Nanobody mutations against an SCP2 domain-containing protein

The surface that the nanobody covered on its target, an SCP2 domain-containing protein, was mostly helical. It consisted of a hydrophobic patch bordered by positively charged side chains, with a polar loop at one edge. All complex structures were predicted, and effects on binding were judged from those models rather than measured.

Target sequence: MLEILLTMQQRLDASPHLLRLGKLFCETVLIEVEDRSFYLQFRDGHLVSITPGPSAKTPWRFALRTDKAALAAFWEPVPKPGFHDIFGLVKIGRGRIDGDILALVKNLRFFKEFMALGRPAAGGEKPA

Starting nanobody: EVQLVESGGGLVQAGGSLRLSCVASGIDISDDVMAWYRQPPGNERDWVATILGKQGLYADSVKGRFTVSRDNAKNTLYLQMNSLEPEDTATYYCWDNDPDIWGQGTLVTVSS

Structure prediction before any mutation:
């Protein structure tokens, strides 16, 4: 999982449109996948650090909590219906959002597109 | 074909009220994450309100004055706008997170 997150960090840095979309996003997000957790620190739309958890002392603004199978299905090159959208996981009961929901919805398009960066590029080229 | 069509915009005096409608066709919006955005003249599109399940979430600038709601039987999202101010003048857009589609917008003009 850490390898995929590092790839997503690189792809974000290579995506000028996505950096503009998230230019005001300066939050720490907790990604929890069963017994694994990662703190993603964003600054001005850049993902500036990825820290493995758990850590009871690390503050976060909101959390996405899911299971391994659901997230793996979301990151497939062509996800099945219901797994194609990160917020769709919540709709089908495979994901949960905790914390400051307002911070998330203000930046909803940025965060959904960021999470999709974990997918392998179909046909070999990066999205851009 | 999937479409969102906004209506209810117009000219209103400051302090007045308007109710915007967003009628969806080609999809069932009952459980979708949906939102209203607005684009003031010469400015970028700003978030206004989101409906998440039954919960409405609002930008600080409209909190207490605007209410987002959904009528599942009519497949329609609403924005009730009260105590309108000249700063609320904008084209208002309806957005559905999935399938990530926008309406064409409806113009709201609030005069002094």
């Amino acid at each position: 999982m850490l390898e995929i997150l590092l790839t997503m960090q690189q792809r974000l840095d290579a995506s000028p449109h996505l950096l503009r979309l998230g230019k005001l996003f300066c939050e720490t997000v907790l990604i929890e996948v069963e017994d694994r957790s990662f703190y993603l620190q964003f600054r001005d739309g850049h993902l500036v650090s990825i820290t493995p958890g758990p850590s009871a002392k690390t503050p976060w603004r909101f959390a996405l909590r899911t299971d391994k199978a659901a997230l793996a299905a979301f990151w497939e090159p062509v996800p099945k219906p219901g797994f194609h959208d990160i917020f769709g996981l919540v709709k089908i009961g495979r994901g949960r959002i905790d914390g400051d929901i307002l911070a998330l919805v203000k930046n909803l398009r940025f965060f959904k597109e960021f999470m999709a960066l974990g997918r392998p590029a179909a046909g070999g080229e990066k999205p851009a | 074909e999937v479409q969102l069509v906004e209506s209810g915009g117009g000219l209103v005096q400051a302090g007045g009220s308007l109710r915007l409608s967003c009628v969806a066709s080609g999809i069932d919006i009952s459980d979708d994450v949906m939102a209203w955005y607005r684009q003031p003249p010469g400015n970028e599109r700003d978030w206004v309100a989101t409906i998440l399940g039954k919960q409405g979430l609002y930008a600080d600038s409209v909190k207490g004055r605007f209410t987002v709601s959904r009528d599942n039987a009519k497949n329609t999202l609403y924005l009730q706008m009260n105590s309108l101010e000249p700063e609320d003048t904008a084209t208002y857009y309806c957005w559905d997170n999935d399938p990530d589609i926008w309406g064409q917008g409806t113009l709201v003009t609030v005069s002094s």

Residues were numbered sequentially along each chain, not by an antibody scheme. At the start, the nanobody's CDR1 met target Lys91, CDR2 met Ile101 and Val105, and CDR3 reached His84, Asp85, Leu108, Arg109 and Lys112. Two framework tryptophans also took part, Trp47 against target Leu102, Val105 and Lys106, and Trp102 against Arg109. Each design added one nanobody mutation to the best sequence so far, called the working design.

Design 1. D100Y replaced a CDR3 aspartate that only grazed target Arg109 and Lys112. The predicted interaction with the target suffered. The variant could not be placed reliably, so its contacts were unknown. A negative charge near two basic side chains may have been useful even with little direct contact. Asp100 stayed.

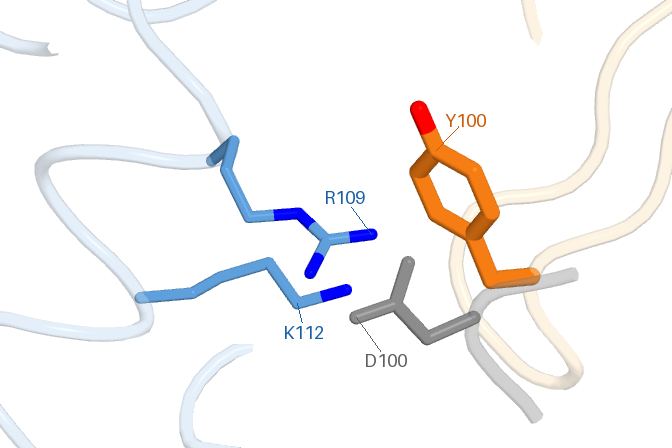
D100Y near target Arg109 and Lys112, with the old side chain in gray, the new one in orange and target residues in blue. These views use one predicted model apiece and draw its polar contacts as dashes; the text counts only contacts that most of the models share.

Design 2. D98T changed a CDR3 aspartate that lay against His84 in the target's loop and hydrogen-bonded to it. The takeaway was that predicted binding improved. Thr98 still leaned on His84, though without that hydrogen bond, and nanobody Leu52 gained contact with target Phe87. The compact, uncharged side chain may have let the nanobody settle more comfortably on the hydrophobic patch. D98T entered the working design.

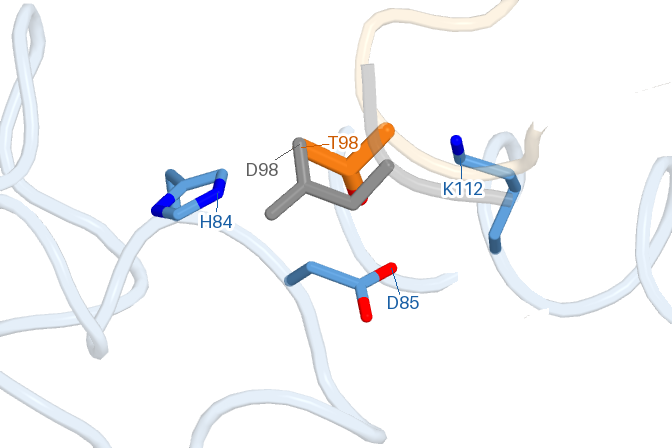
D98T with target His84, Asp85 and Lys112.

Design 3. L57F put an aromatic ring in place of a CDR2 leucine that rested on target Ile101 and Val105. In the prediction, the variant behaved as a severely compromised binder. No dependable arrangement of the complex emerged. Phenylalanine was a chemically reasonable partner for those aliphatic residues, and the known contacts did not explain the loss. Leu57 was kept.

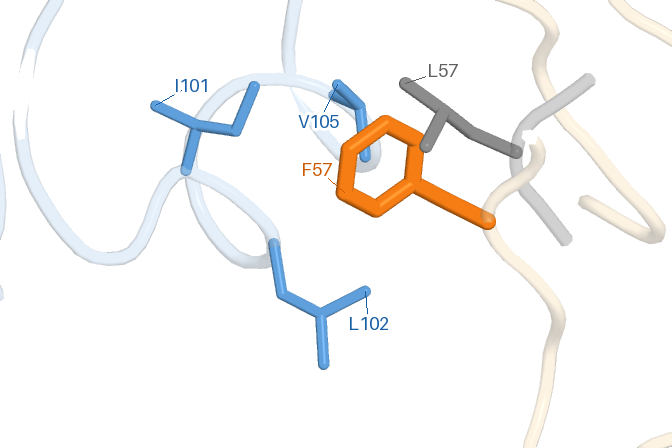
L57F with target Ile101, Leu102 and Val105.

Design 4. T50L lengthened a small CDR2 residue that sat against target Val105, and removed its hydroxyl. Compared for predicted binding, the working design had a large advantage. The variant's position on the target was uncertain. The space over Val105 was probably too tight for leucine, however well it matched in hydrophobicity. Thr50 remained.

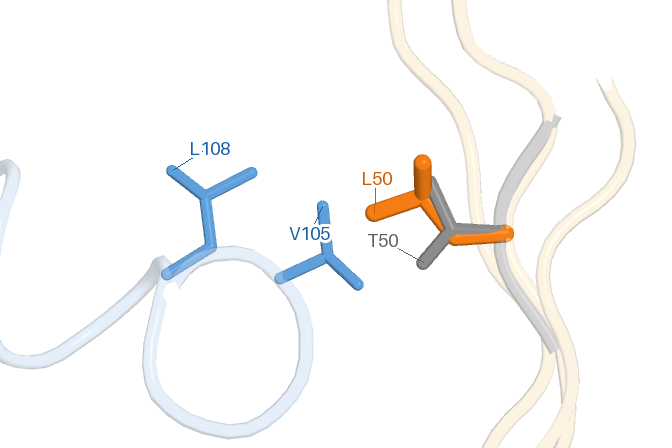
T50L, laid onto the earlier design's pose, with target Val105 and Leu108.

Design 5. W95I exchanged the CDR3 tryptophan lying across target Leu108 and Arg109 for a smaller, branched residue. The computed verdict was a badly impaired binder. The model gave no trustworthy complex. An indole ring can cover a leucine and the long side chain of an arginine together, and isoleucine probably could not replace that broad surface. Trp95 was retained.

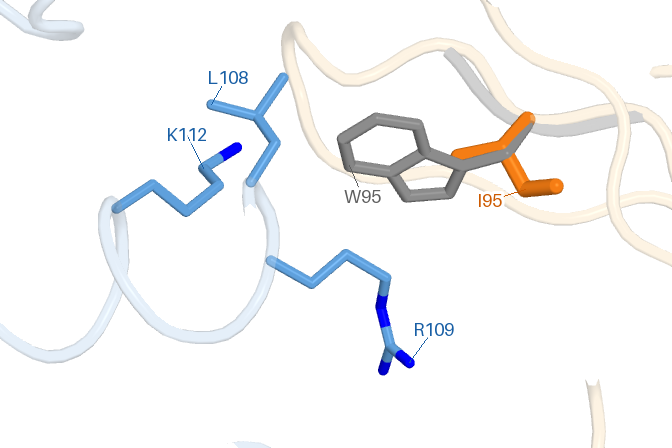
W95I, laid onto the earlier design's pose, with target Leu108, Arg109 and Lys112.

Design 6. L52Y altered the CDR2 leucine that touched target Phe87. The modelled interaction benefited greatly. Tyr52 reached both Phe87 and Ile101. Elsewhere, nanobody Trp95 gained contact with target Lys112, while Trp47 left Val105 and Asn97 lost its nonpolar contact with Lys112 but kept its hydrogen bonds. Tyrosine's combination of a flat ring and a polar tip seemed to suit this part of the patch, although the neighboring shifts may also have contributed. L52Y was carried forward alongside D98T.

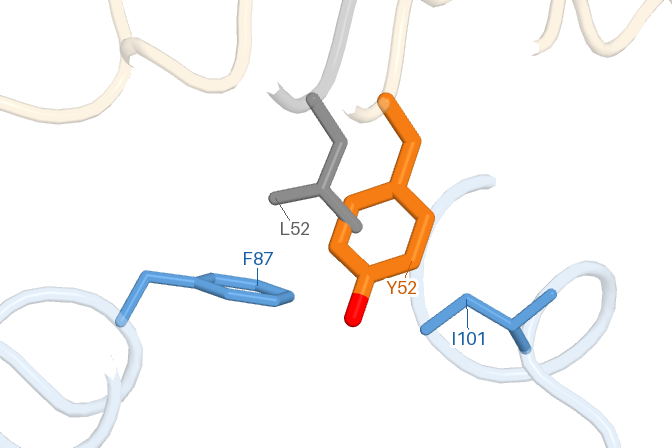
L52Y with target Phe87 and Ile101.

Design 7. T50W placed the largest side chain where the CDR2 threonine met target Val105. Here the upshot was that predicted binding deteriorated sharply. As with leucine, no credible binding geometry was found. Two larger hydrophobic residues had now fared badly, which suggested limited room at this position, though loss of the threonine hydroxyl could also have mattered. Thr50 stayed.

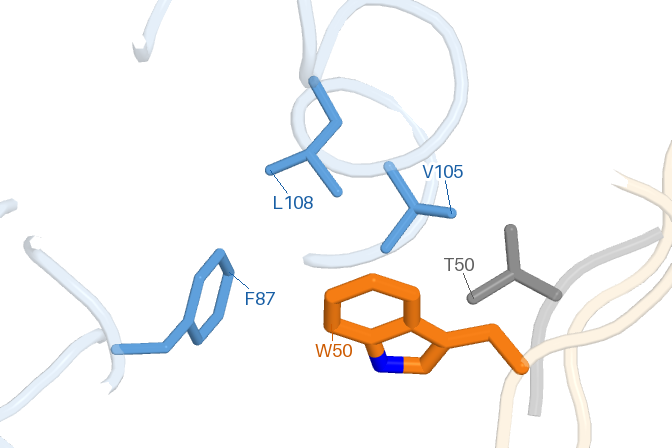
T50W with target Phe87, Val105 and Leu108.

Design 8. Y52K substituted a flexible, positively charged chain for the CDR2 ring that contacted target Phe87 and Ile101. The variant was modelled as a much poorer binder. Its placement was too doubtful to yield contacts. Lysine would have removed the ring and brought a charge onto nonpolar surface, within a site already rich in basic residues, and either could have been costly. Tyr52 was kept.

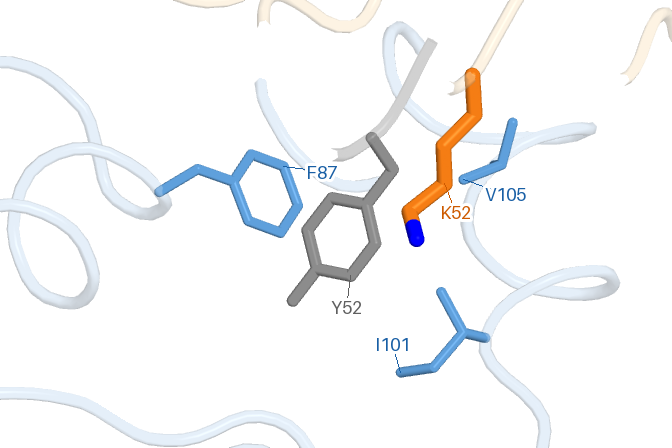
Y52K with target Phe87, Ile101 and Val105.

Design 9. Y52W enlarged the same ring over target Phe87 and Ile101. On predicted binding, the advantage went to the working design. Trp52 spread across Phe87, Ile97, Ile101, Leu104, Val105 and Leu108, and nanobody Trp47, Asn97 and Asp100 picked up contacts with target Val105, Phe87 and Lys112, respectively. However, nanobody Val33 lost Phe87, Trp95 lost Lys112, and Asn97 lost its hydrogen bond to Asp85. The bulkier ring apparently gained its coverage by displacing useful interactions nearby. The mutation was dropped.

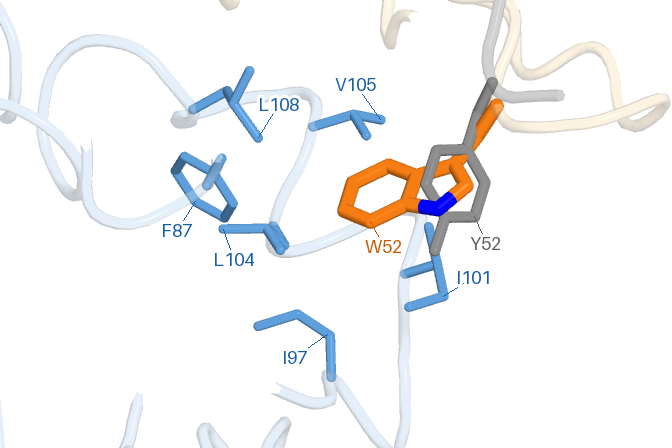
Y52W with target Phe87, Ile97, Ile101, Leu104, Val105 and Leu108.

Design 10. N97F replaced a CDR3 asparagine that hydrogen-bonded to target Asp85 and Lys112, touched Leu108, and made a further bond to Lys112 through the backbone. The prediction was a heavily impaired binder. Phe97 lay against Asp85, Phe87, Leu108 and Lys112 and kept the backbone bond, but the side-chain hydrogen bonds were gone. Nanobody Trp47 regained target Val105, while Tyr37 lost Arg109 and Trp95 lost Lys112. Nonpolar bulk was probably a poor substitute for an amide linking two charged partners. Asn97 remained.

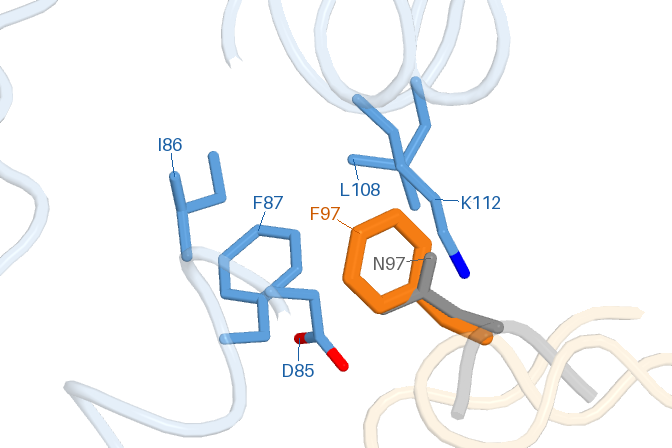
N97F with target Asp85, Ile86, Phe87, Leu108 and Lys112.

Design 11. N97Q preserved the amide that bonded to target Asp85 and Lys112 but set it one carbon farther from the backbone. The predicted interaction suffered severely. The complex could not be modelled with confidence. Since the functional group was unchanged, the likely problem was reach: hydrogen bonds depend on distance and angle, and the longer chain may have overshot its partners. Asn97 was retained.

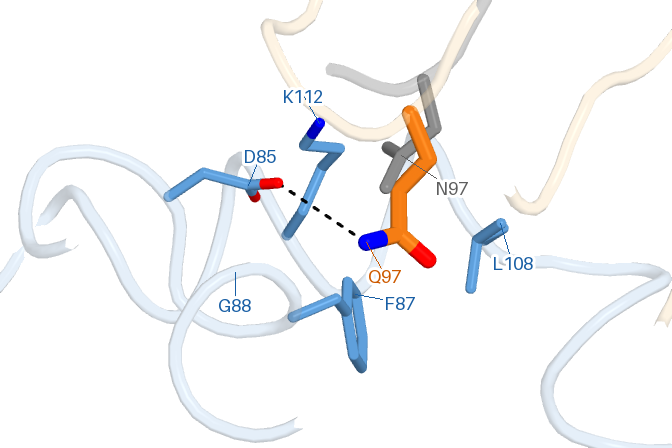
N97Q with target Asp85, Phe87, Gly88, Leu108 and Lys112.

Design 12. N97R introduced a long, basic side chain at the same link between target Asp85 and Lys112. The takeaway was a steep fall in expected binding. Again, no reliable complex was obtained. Arginine could in principle pair with Asp85, but it would also bring positive charge toward Lys112 and need far more room than asparagine. The working design was unchanged.

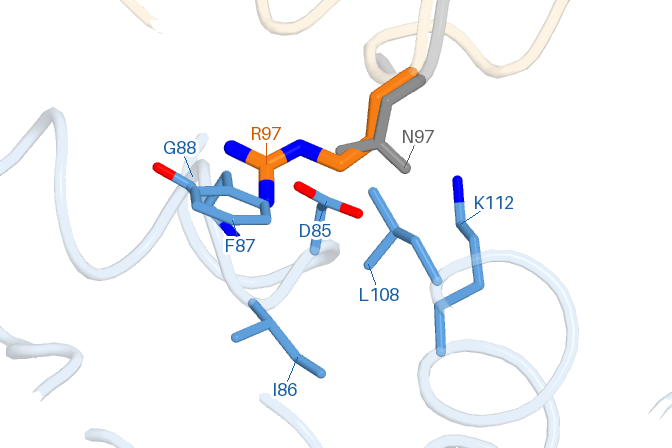
N97R, laid onto the earlier design's pose, with target Asp85, Ile86, Phe87, Gly88, Leu108 and Lys112.

Design 13. V33P changed the CDR1 valine that rested against target Phe87. In the model, this variant behaved as a greatly weakened binder. It had no well-defined position on the target. Proline restricts the backbone and removes its amide hydrogen, so it may have distorted the end of CDR1 as well as altering the fit against Phe87. Val33 stayed.

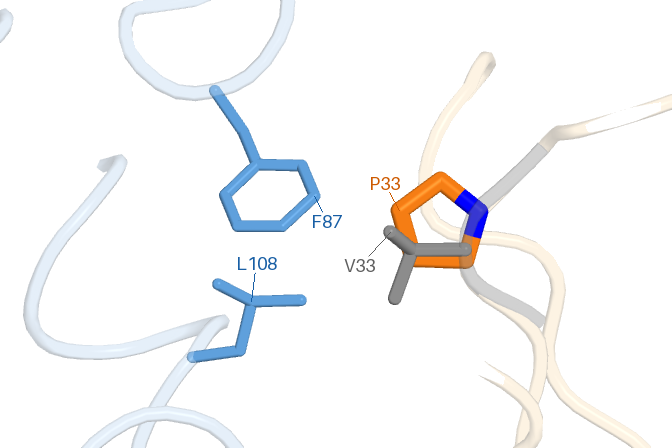
V33P with target Phe87 and Leu108.

Design 14. V33I added a single carbon to that valine beside target Phe87. The computed comparison favored the working design by a wide margin. Ile33 touched Phe87 and Leu108, but nanobody Tyr52 moved off Phe87 toward target Val90 and Ile97. Nanobody Tyr37 and Trp95 both lost Arg109, and Thr98 gained a backbone hydrogen bond to Lys91. Such widespread changes suggested that the fit around Phe87 was close enough for a small addition to shift the whole interface. Val33 was kept.

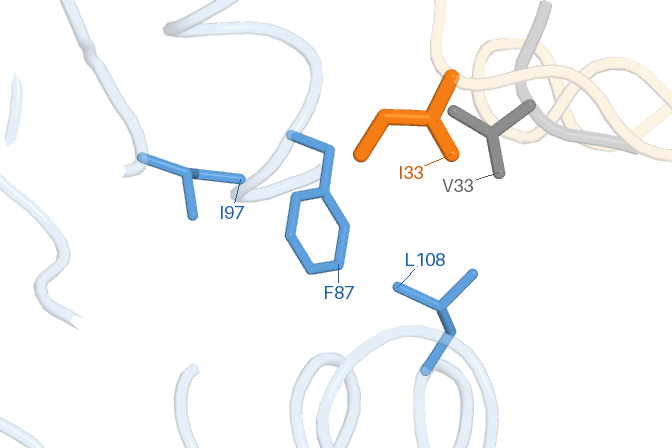
V33I with target Phe87, Ile97 and Leu108.

Design 15. P99W replaced a CDR3 proline that had no consistent contact with the target. The verdict was a predicted improvement in binding. Trp99 lay against target His84, while the salt bridge that nanobody Asp100 had by then formed with Lys112 was lost. The new ring contact, perhaps helped by a less constrained backbone, apparently outweighed that loss. P99W joined D98T and L52Y in the working design.

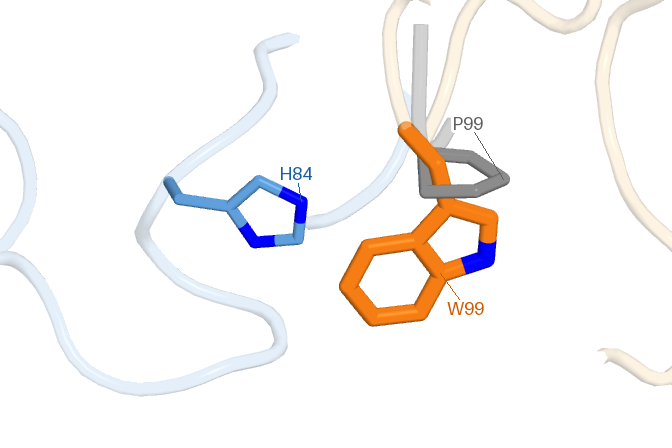
P99W with target His84.

Design 16. L57E put a carboxylate in place of the CDR2 leucine on target Ile101 and Val105. The interaction was predicted to weaken. Glu57 touched Leu102 and Val105 but no longer Ile101, and it formed no salt bridge. An unpaired charge beside aliphatic residues was the likely cost, together with the lost contact. Leu57 remained.

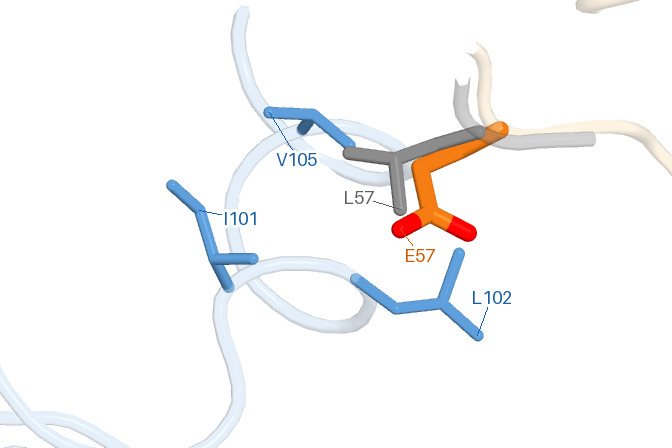
L57E with target Ile101, Leu102 and Val105.

Design 17. N97D kept the size of the CDR3 asparagine bonded to target Asp85 and Lys112 but gave it a negative charge. The outcome was that modelled binding deteriorated. Asp97 formed a salt bridge with Lys112 and retained the backbone bond and the Leu108 contact, but it now sat close to the like charge of Asp85. Repulsion, in place of a hydrogen bond, probably outweighed the new ion pair. The loss was smaller than with the larger replacements, consistent with a site that favored a short side chain. Asn97 stayed.

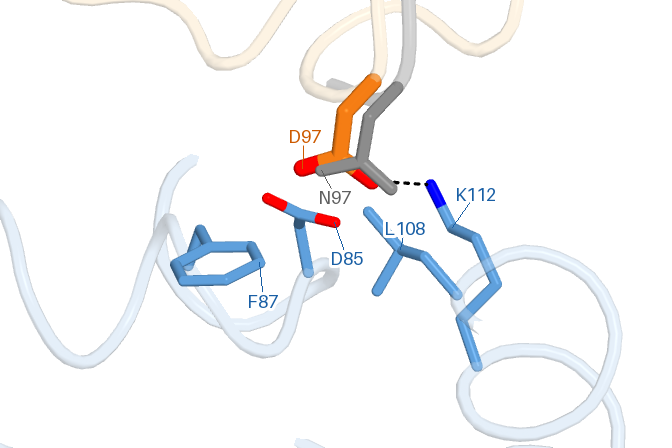
N97D with target Asp85, Phe87, Leu108 and Lys112.

Design 18. L57Y introduced a hydroxyl-bearing ring where the CDR2 leucine contacted target Ile101 and Val105. The variant behaved as an improved binder in the prediction. Tyr57 kept both contacts and added Leu102. Wider coverage may have helped, but could not by itself explain why phenylalanine had done so poorly in design 3. The hydroxyl may have mattered, or the difference may have come from L52Y and P99W, which that earlier design lacked. L57Y was carried forward.

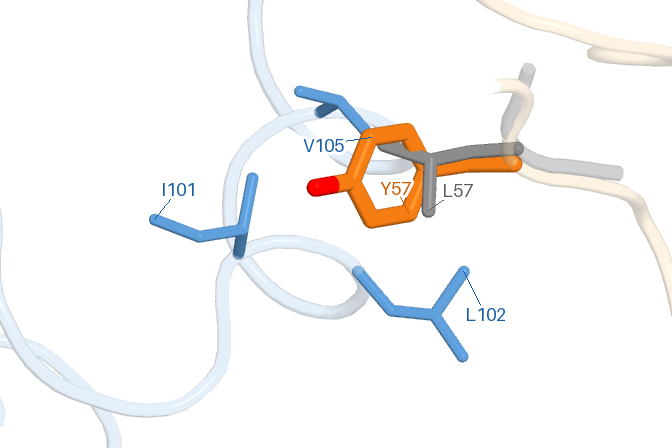
L57Y with target Ile101, Leu102 and Val105.

Design 19. Y52F removed only the hydroxyl from the CDR2 tyrosine, whose contact at this stage was target Phe87. For predicted binding, the advantage lay strongly with the working design. Phe52 left Phe87 and settled against Ile101 and Val105. The hydroxyl may have helped orient the ring by favoring a position open to water. No hydrogen bond from it to the target had been identified, so its role remained uncertain. Tyr52 was retained.

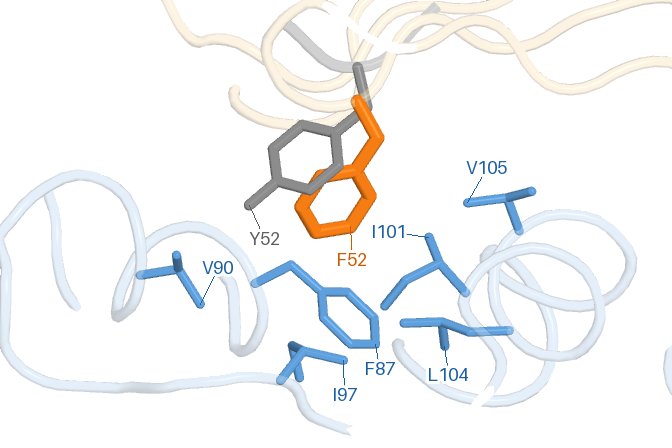
Y52F with target Phe87, Val90, Ile97, Ile101, Leu104 and Val105.

The best sequence overall was design 18, which carried L52Y, L57Y, D98T and P99W. It was predicted to bind far better than the starting nanobody, and its interface was modelled with confidence.

Final nanobody: EVQLVESGGGLVQAGGSLRLSCVASGIDISDDVMAWYRQPPGNERDWVATIYGKQGYYADSVKGRFTVSRDNAKNTLYLQMNSLEPEDTATYYCWDNTWDIWGQGTLVTVSS

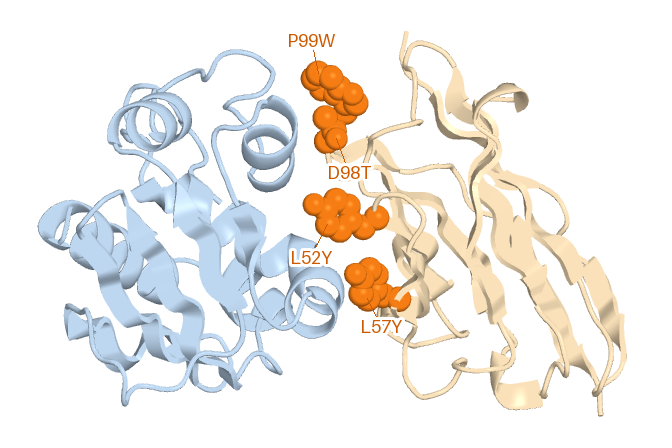
The whole final complex, with the target in pale blue, the nanobody in pale orange and the side chains that differ from the start as orange spheres.

On the target's hydrophobic patch, the predictions favored an exact fit over maximum coverage. Target Phe87 was best met by nanobody Val33 and Tyr52, with tyrosine preferred to leucine, lysine, tryptophan and even phenylalanine. Target Val105 suited the small Thr50, and Tyr57 covered Ile101, Leu102 and Val105. Nanobody Trp95 appeared to need its broad ring to span Leu108, Arg109 and Lys112.

At the polar edge, the predictions favored a short, neutral amide at nanobody position 97, linking target Asp85 and Lys112. Beside target His84 they preferred Thr98, which ended with a backbone hydrogen bond to it, and a large ring at position 99. Aspartate did better than tyrosine at position 100. Nanobody Asp31 formed a salt bridge with target Lys91, Tyr37 and Trp102 lay against Arg109, and Trp47 met Leu102 and Lys106, but these positions were never varied. The changes that the models argued against were added bulk at nanobody positions 33, 50 and 97, proline at 33, charge at 52 or 57, and an acid next to target Asp85.